The site on this SprT-like domain-containing protein from an Acidobacteriota bacterium posed a mixed chemical problem. A binder had to satisfy the backbone hydrogen bonds of a strand edge while covering neighbouring helices, where greasy side chains lay among polar and charged ones.

Target sequence: MRENWASELFGDYTPETMLIRVWMRTAVRKEITSFGTFLSTLCHEFCHHLDFQQFRFPDSWHTRGFYERAAALYHHARDTAPKRLFWVPVAGGRWRIDWPRTNRGA

Starting binder, a 76-residue minibinder: GIEVKSVTKDKNGNITITFTLRPDDSPEDFADNILKNLKALADKKELPDEMIEQLLGDDDDDDDDDDDDDALFIYR

Modelled complex:
Amino acid sequence: MRENWASELFGDYTPETMLIRVWMRTAVRKEITSFGTFLSTLCHEFCHHLDFQQFRFPDSWHTRGFYERAAALYHHARDTAPKRLFWVPVAGGRWRIDWPRTNRGA
Amino acid sequence: GIEVKSVTKDKNGNITITFTLRPDDSPEDFADNILKNLKALADKKELPDEMIEQLLGDDDDDDDDDDDDDALFIYR
Repeated sequence: MRENWASELFGDYTPETMLIRVWMRTAVRKEITSFGTFLSTLCHEFCHHLDFQQFRFPDSWHTRGFYERAAALYHHARDTAPKRLFWVPVAGGRWRIDWPRTNRGA
Repeated sequence: GIEVKSVTKDKNGNITITFTLRPDDSPEDFADNILKNLKALADKKELPDEMIEQLLGDDDDDDDDDDDDDALFIYR
């Protein structure tokens, strides 16, 4: 089982201390994280910060809406056009972004 | 805004950057200022050398194309 490795690959957010941690080199990848991935990770964890501190949710789940907000924040920060997100189902009723299709726009 | 609390590098080359946030940070202010804030940290050498080159270089392409299998369906 490898959920711990996948679940903490690039970063995390601790609501009690309002800290974001980002790992620039991970055990899975073994190379330095690109700046785009680093910024995407910051936007992702900042969305957890918003959910807990401003929206006052007791939990912050990785819904499709969450990923859409994180992507929008990323593109705002980069000053780039927002991308339409395409999705691929994965095990356990979860979803991931299909980055090749998302980047193509189709 | 966002501030660096620490940058650590272990013996295996794992680099961890820890950032502090404020409870009233807005998403608009975060997004409008994050690149500027990161460049300021780079100027102070508060970031890893590899990230400094990405932030200060002119040939930076959109390089988020290989992050599709990690943060997007990870359990916490």

All structures and outcomes here were computed predictions, and none was measured at the bench.

The first variant, D68A with I74L, was predicted to be harmless but no help, leaving the start as the current lead. In the binder's third helix, position 74 traded target A6 and S7 for F10, while the new alanine only grazed target W99.

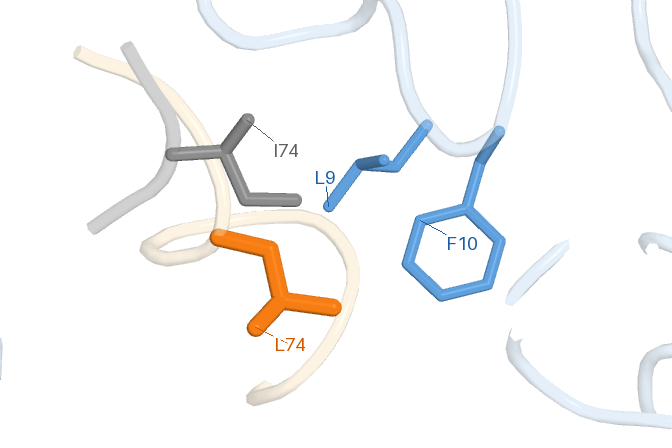
I74L near target L9 and F10, with the old side chain gray, the new one orange and target residues blue. Here and below, any dashes link polar atoms that lie close in one sampled model; the description keeps to bonds found in a majority of the models.

L21I with I74V left predicted binding about the same and was not kept. On the binder's second strand, isoleucine lost target Y13 but preserved the backbone bond to M18 and the packing on I20, F46 and H49. Binder V74 had no steady partner.

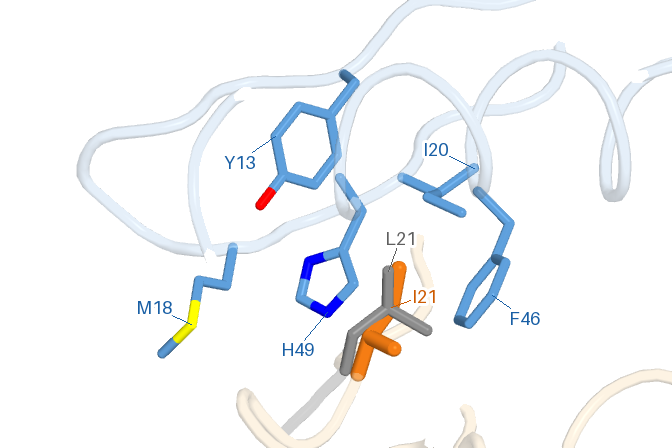
L21I among target Y13, M18, I20, F46 and H49.

T18Y, E28S and D66W together made no predicted difference and were dropped. Binder Y18 lay on target L19 and R21, as threonine had. The tryptophan reached target S40, A71, Y74 and W99 in a shifted pose, so added contact did not guarantee a gain.

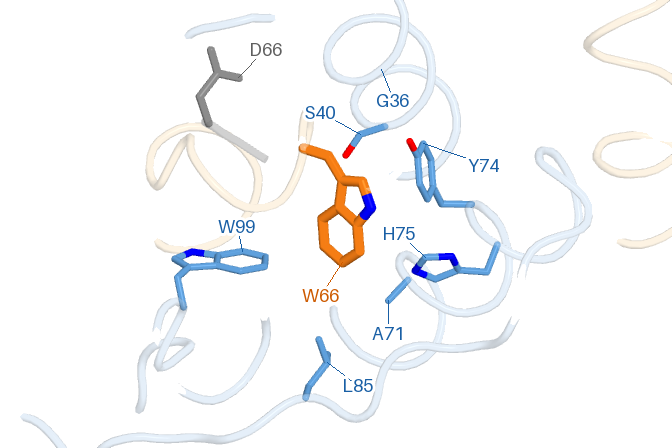
D66W near target S40, A71, Y74 and W99.

Predicted binding was also unchanged by D63G, D70A and I74L, and the lead stood. Binder position 70 largely let go of target F10, while L74 left target A6 and S7 for a backbone hydrogen bond to Y67.

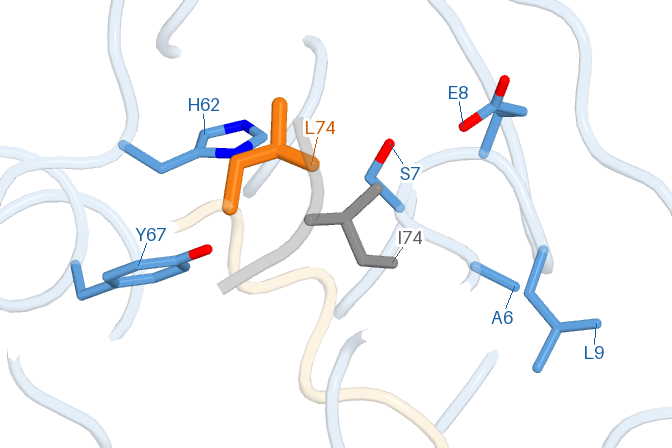
I74L near target A6, S7 and Y67.

A variant with N14M, F19M and Y75A was predicted to bind more tightly and became the current lead. On the second strand, binder N14 had only brushed target R25, whereas methionine packed on W23 and R25, plausibly because its flexible, nonpolar chain suited an indole ring and an arginine stem. Binder M19 retained phenylalanine's contacts with target I20, V22, F38 and L42, and A75 touched little. No change could be credited alone.

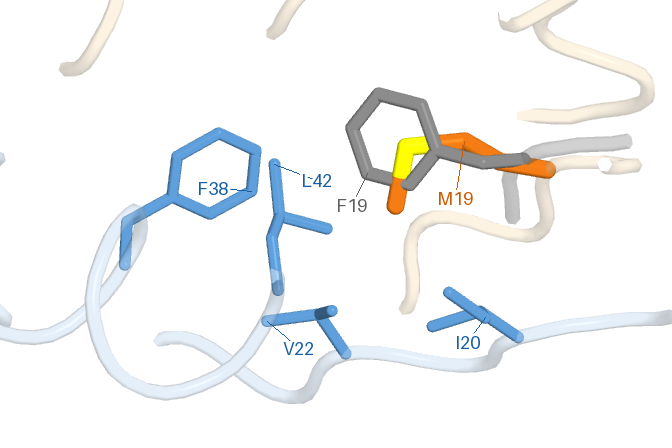
F19M against target I20, V22, F38 and L42.

With M14A, F30L and D63E, predicted binding was much weaker, and the variant was discarded. Alanine gave up the packing on target W23 and R25. In the binder's first helix, leucine held target F46 and L73 but lost L42 and C43, and the pose moved. Either loss of nonpolar bulk could have mattered.

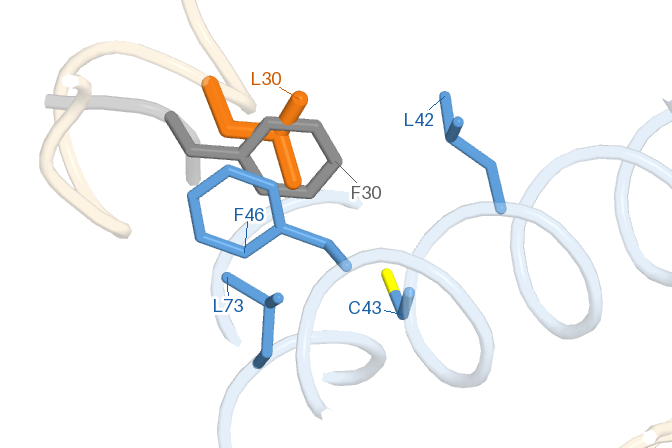
F30L beside target L42, C43, F46 and L73.

I17V, P23G and D32E were predicted to be harmless, without displacing the lead. Binder V17 lost target M24 but still bonded to the backbone of V22 and touched F38. Loop contacts with target M18 and Q54 faded, as did the first helix's hydrogen bond to H76, suggesting that these were dispensable.

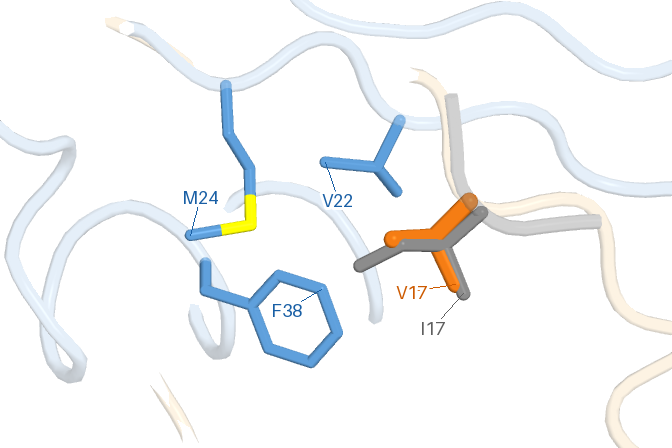
I17V near target V22, M24 and F38.

Pairing I2P with I15V had a neutral predicted effect and was not pursued. Proline lost target L42, and valine lost target T26 while holding the backbone bond to M24. Strand pairing apparently tolerated the shorter side chain.

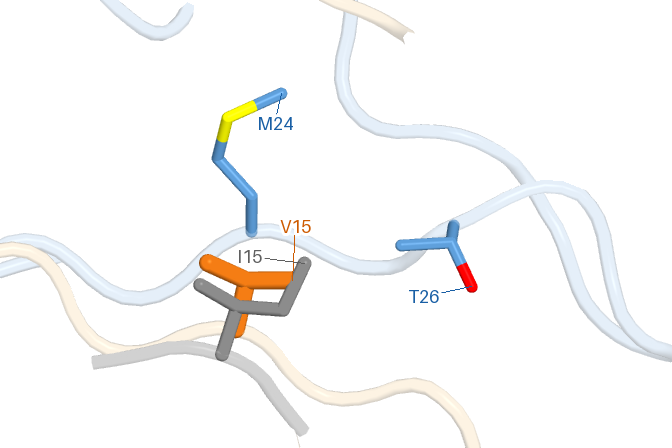
I15V beside target M24 and T26.

The combination I2Y, P23Y and L55M was predicted to be harmful and was set aside. Binder Y2 lost target L42, though proline had done so harmlessly, and M55 stayed on target F35. In the loop, Y23 added target Q53 but lost the backbone bond to Q54. The pose shifted, perhaps to accommodate a bulky ring.

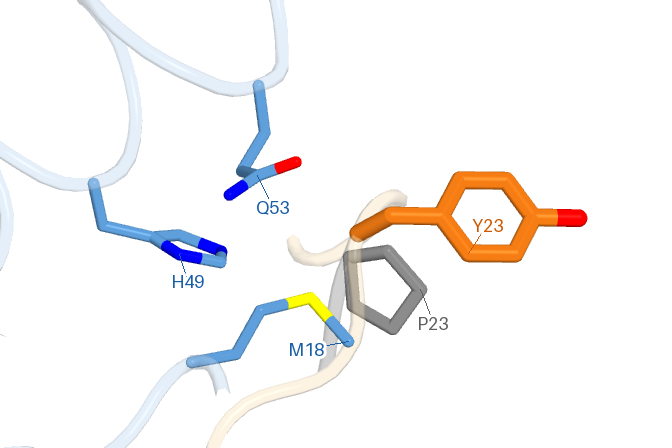
P23Y near target M18, H49 and Q53.

L35Y, D70K and I74L gave stronger predicted binding and became the current lead. In the first helix, tyrosine extended leucine's contact with target F35 to L39 and R78, also hydrogen bonding to the arginine. A ring with a polar tip seemed suited to that mixed surface. Binder K70 packed on target W99, where aspartate had found no partner, and L74 met target W5. Earlier variants containing I74L had been neutral, hinting at the other changes without proving their role.

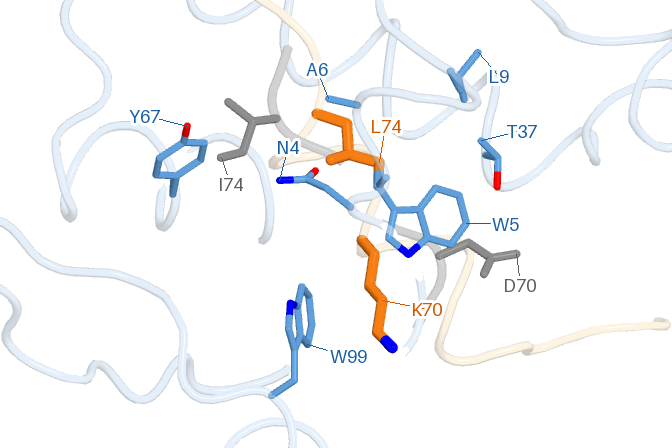
I74L and D70K, with target W5, Y67 and W99.

D68A with D69I was predicted to be helpful and was carried forward as the current lead. In the third helix, alanine surrendered hydrogen bonds to target S34 and T37 and a salt bridge to R78, but gained packing on Y74. Isoleucine lost a salt bridge to target K83 and added A71 and H75 to existing contacts with Y74 and W99. This aromatic patch probably suited hydrocarbon better than carboxylates, which are costly to strip of water.

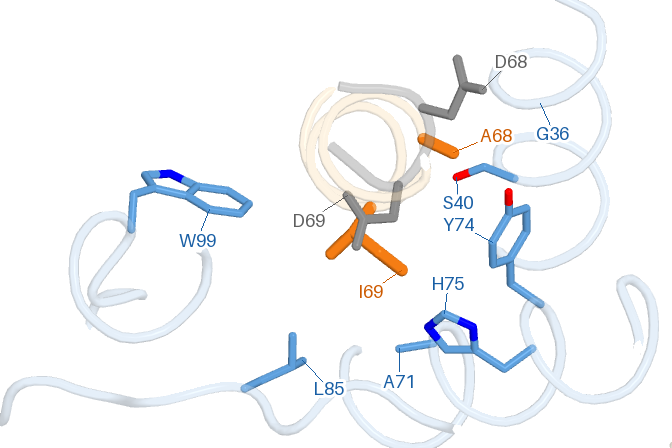
D68A and D69I near target G36, S40, A71, Y74, H75 and W99.

A variant carrying L21P, L72E and L74I was predicted to bind far more weakly and was rejected. Proline, lacking an amide hydrogen, lost the strand bond to target M18. Glutamate abandoned leucine's site on target S40, H44, A70 and A71 for a salt bridge with R94, and I74 left target F10 as the pose shifted. Both ends of the interface were disturbed, so the cause remained unclear.

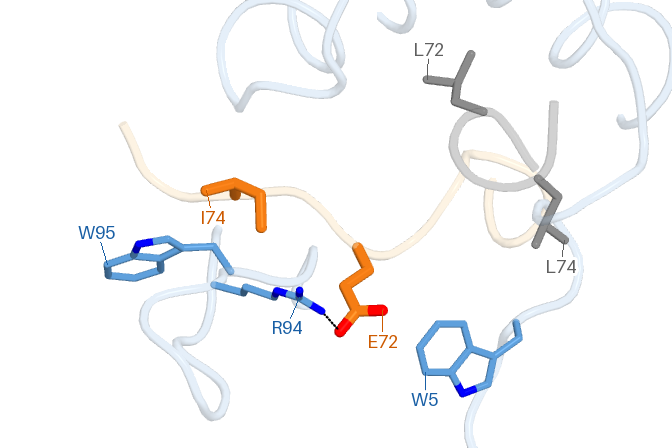
L72E and L74I near target W5, R94 and W95.

Predicted binding weakened with E28K and F30M, so the lead stayed. Lysine lost contact with target H76, while methionine kept target C43, F46 and L73 but missed L42. As with leucine, a side chain without the ring seemed to fill this hydrophobic site less well.

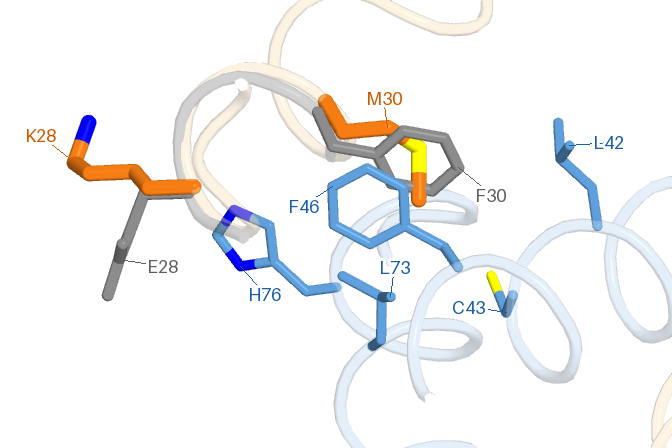
F30M and E28K with target L42, C43, F46, L73 and H76.

P23L with F73A was predicted to be harmful and went no further. The loop leucine gained contacts with target Q53 and Q54, but in the third helix alanine gave up phenylalanine's packing on target Y67, W87, I97 and W99. Emptying that largely aromatic pocket was the likelier cost.

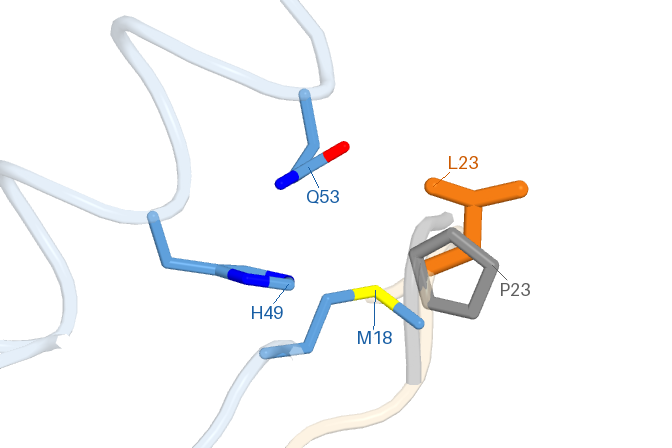
P23L beside target M18, H49 and Q53.

K5L and N12H left predicted binding essentially unaltered and were not adopted. Old and new side chains alike only skimmed the target, at L19 and R29 respectively, so their chemistry probably mattered little.

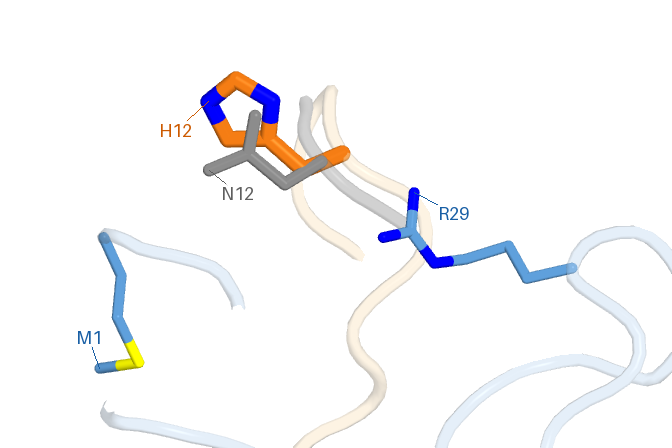
N12H near target M1 and R29.

D10N, F30Y and F73W yielded weaker predicted binding and were dropped. Binder position 10 stayed clear of the target. Tyrosine hydrogen bonded to the backbone of target L42 but stopped packing on L42 and C43. Tryptophan exchanged target W87 and W99 for R96. Both larger, more polar rings appeared to fit less well.

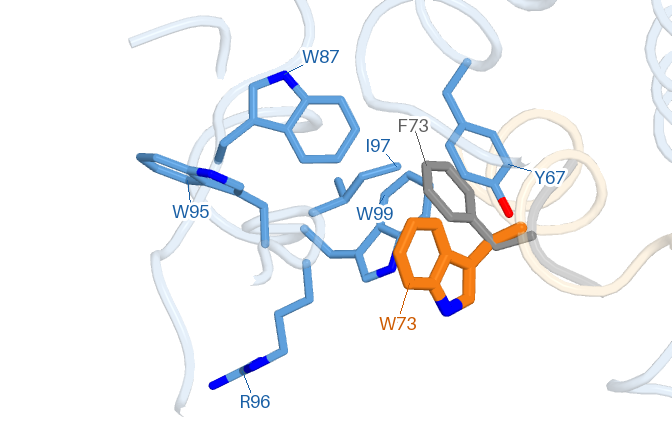
F73W among target Y67, W87, R96, I97 and W99.

For I2T with F73Y, predicted binding was far weaker, and the lead was retained. Binder I2 had been only marginally in touch with target L42. Tyrosine kept target Y67 and W99 but lost W87 and I97, possibly because the pocket disfavored a hydroxyl. Packing along the binder's second strand also loosened, though the contacts did not fully explain so large a drop.

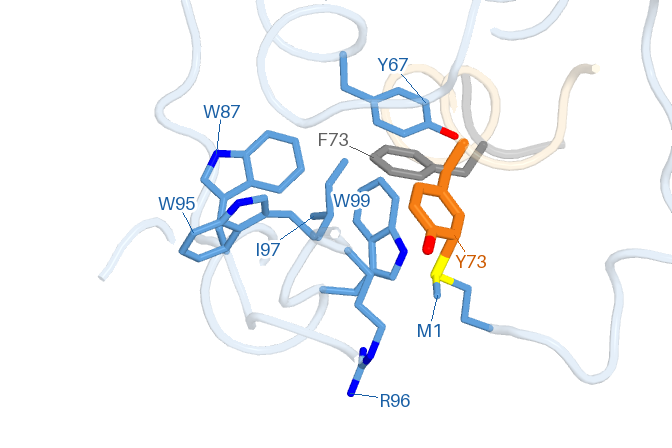
F73Y among target Y67, W87, I97 and W99.

L21Q, D24E and L72F were predicted to be very harmful and were not kept. Glutamine preserved the backbone bond to target M18 but lost I20, placing a polar amide against F46 and H49. Phenylalanine reached target Y67 and Y74 but lost the backbone bond to S40 and the packing on H44. Binder position 24 remained peripheral, so misplaced polarity at 21 or excess bulk at 72 seemed more likely responsible.

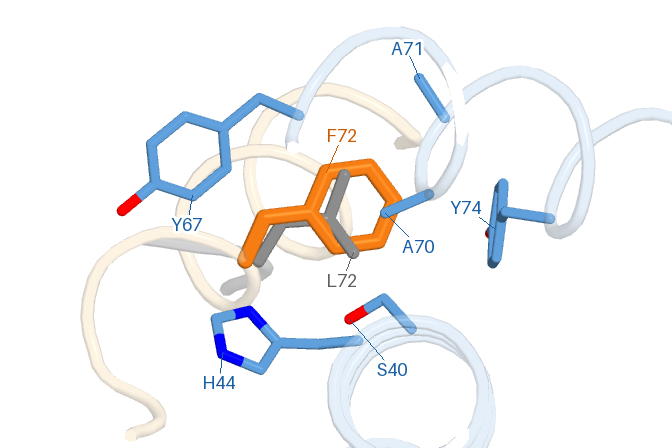
L72F near target S40, H44, Y67, A70, A71 and Y74.

The best design carried N14M, F19M, L35Y, D68A, D69I, D70K, I74L and Y75A. It was predicted to bind far more tightly than the start, with a confidently modelled interface.

Final binder: GIEVKSVTKDKNGMITITMTLRPDDSPEDFADNIYKNLKALADKKELPDEMIEQLLGDDDDDDDDDDAIKALFLAR

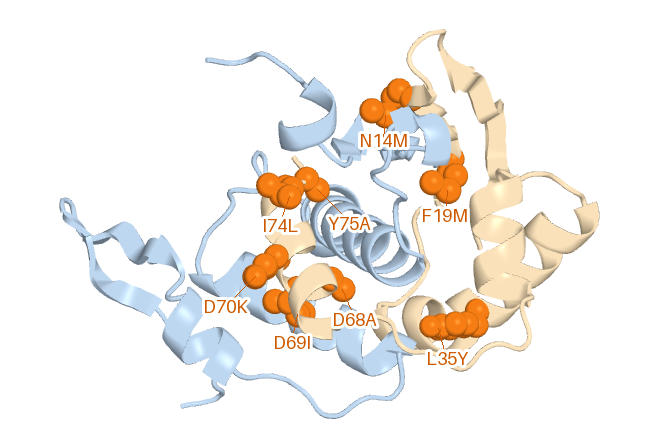
The whole final complex, with the target pale blue, the binder pale orange and side chains that differ from the start as orange spheres.

Changes always came in groups, so preferences at single positions remained inferences. The predictions favored a binder strand paired through positions 15, 17, 19 and 21 with target M24, V22, I20 and M18, with methionine at 14 over target W23 and leucine or isoleucine at 21. In the first helix, they favored phenylalanine at 30 against target L42, C43, F46 and L73, and tyrosine at 35 beside target F35 and R78. In the third helix, they favored alanine at 68 and isoleucine at 69 on target Y74, lysine at 70 on target W99, leucine at 72 by target S40 and H44, and phenylalanine at 73 among target Y67, W87, I97 and W99.

The changes to avoid, by these predictions, were proline or glutamine at binder position 21, bulky residues at 23, glutamate or phenylalanine at 72, and replacing either F30 or F73, even with another aromatic residue.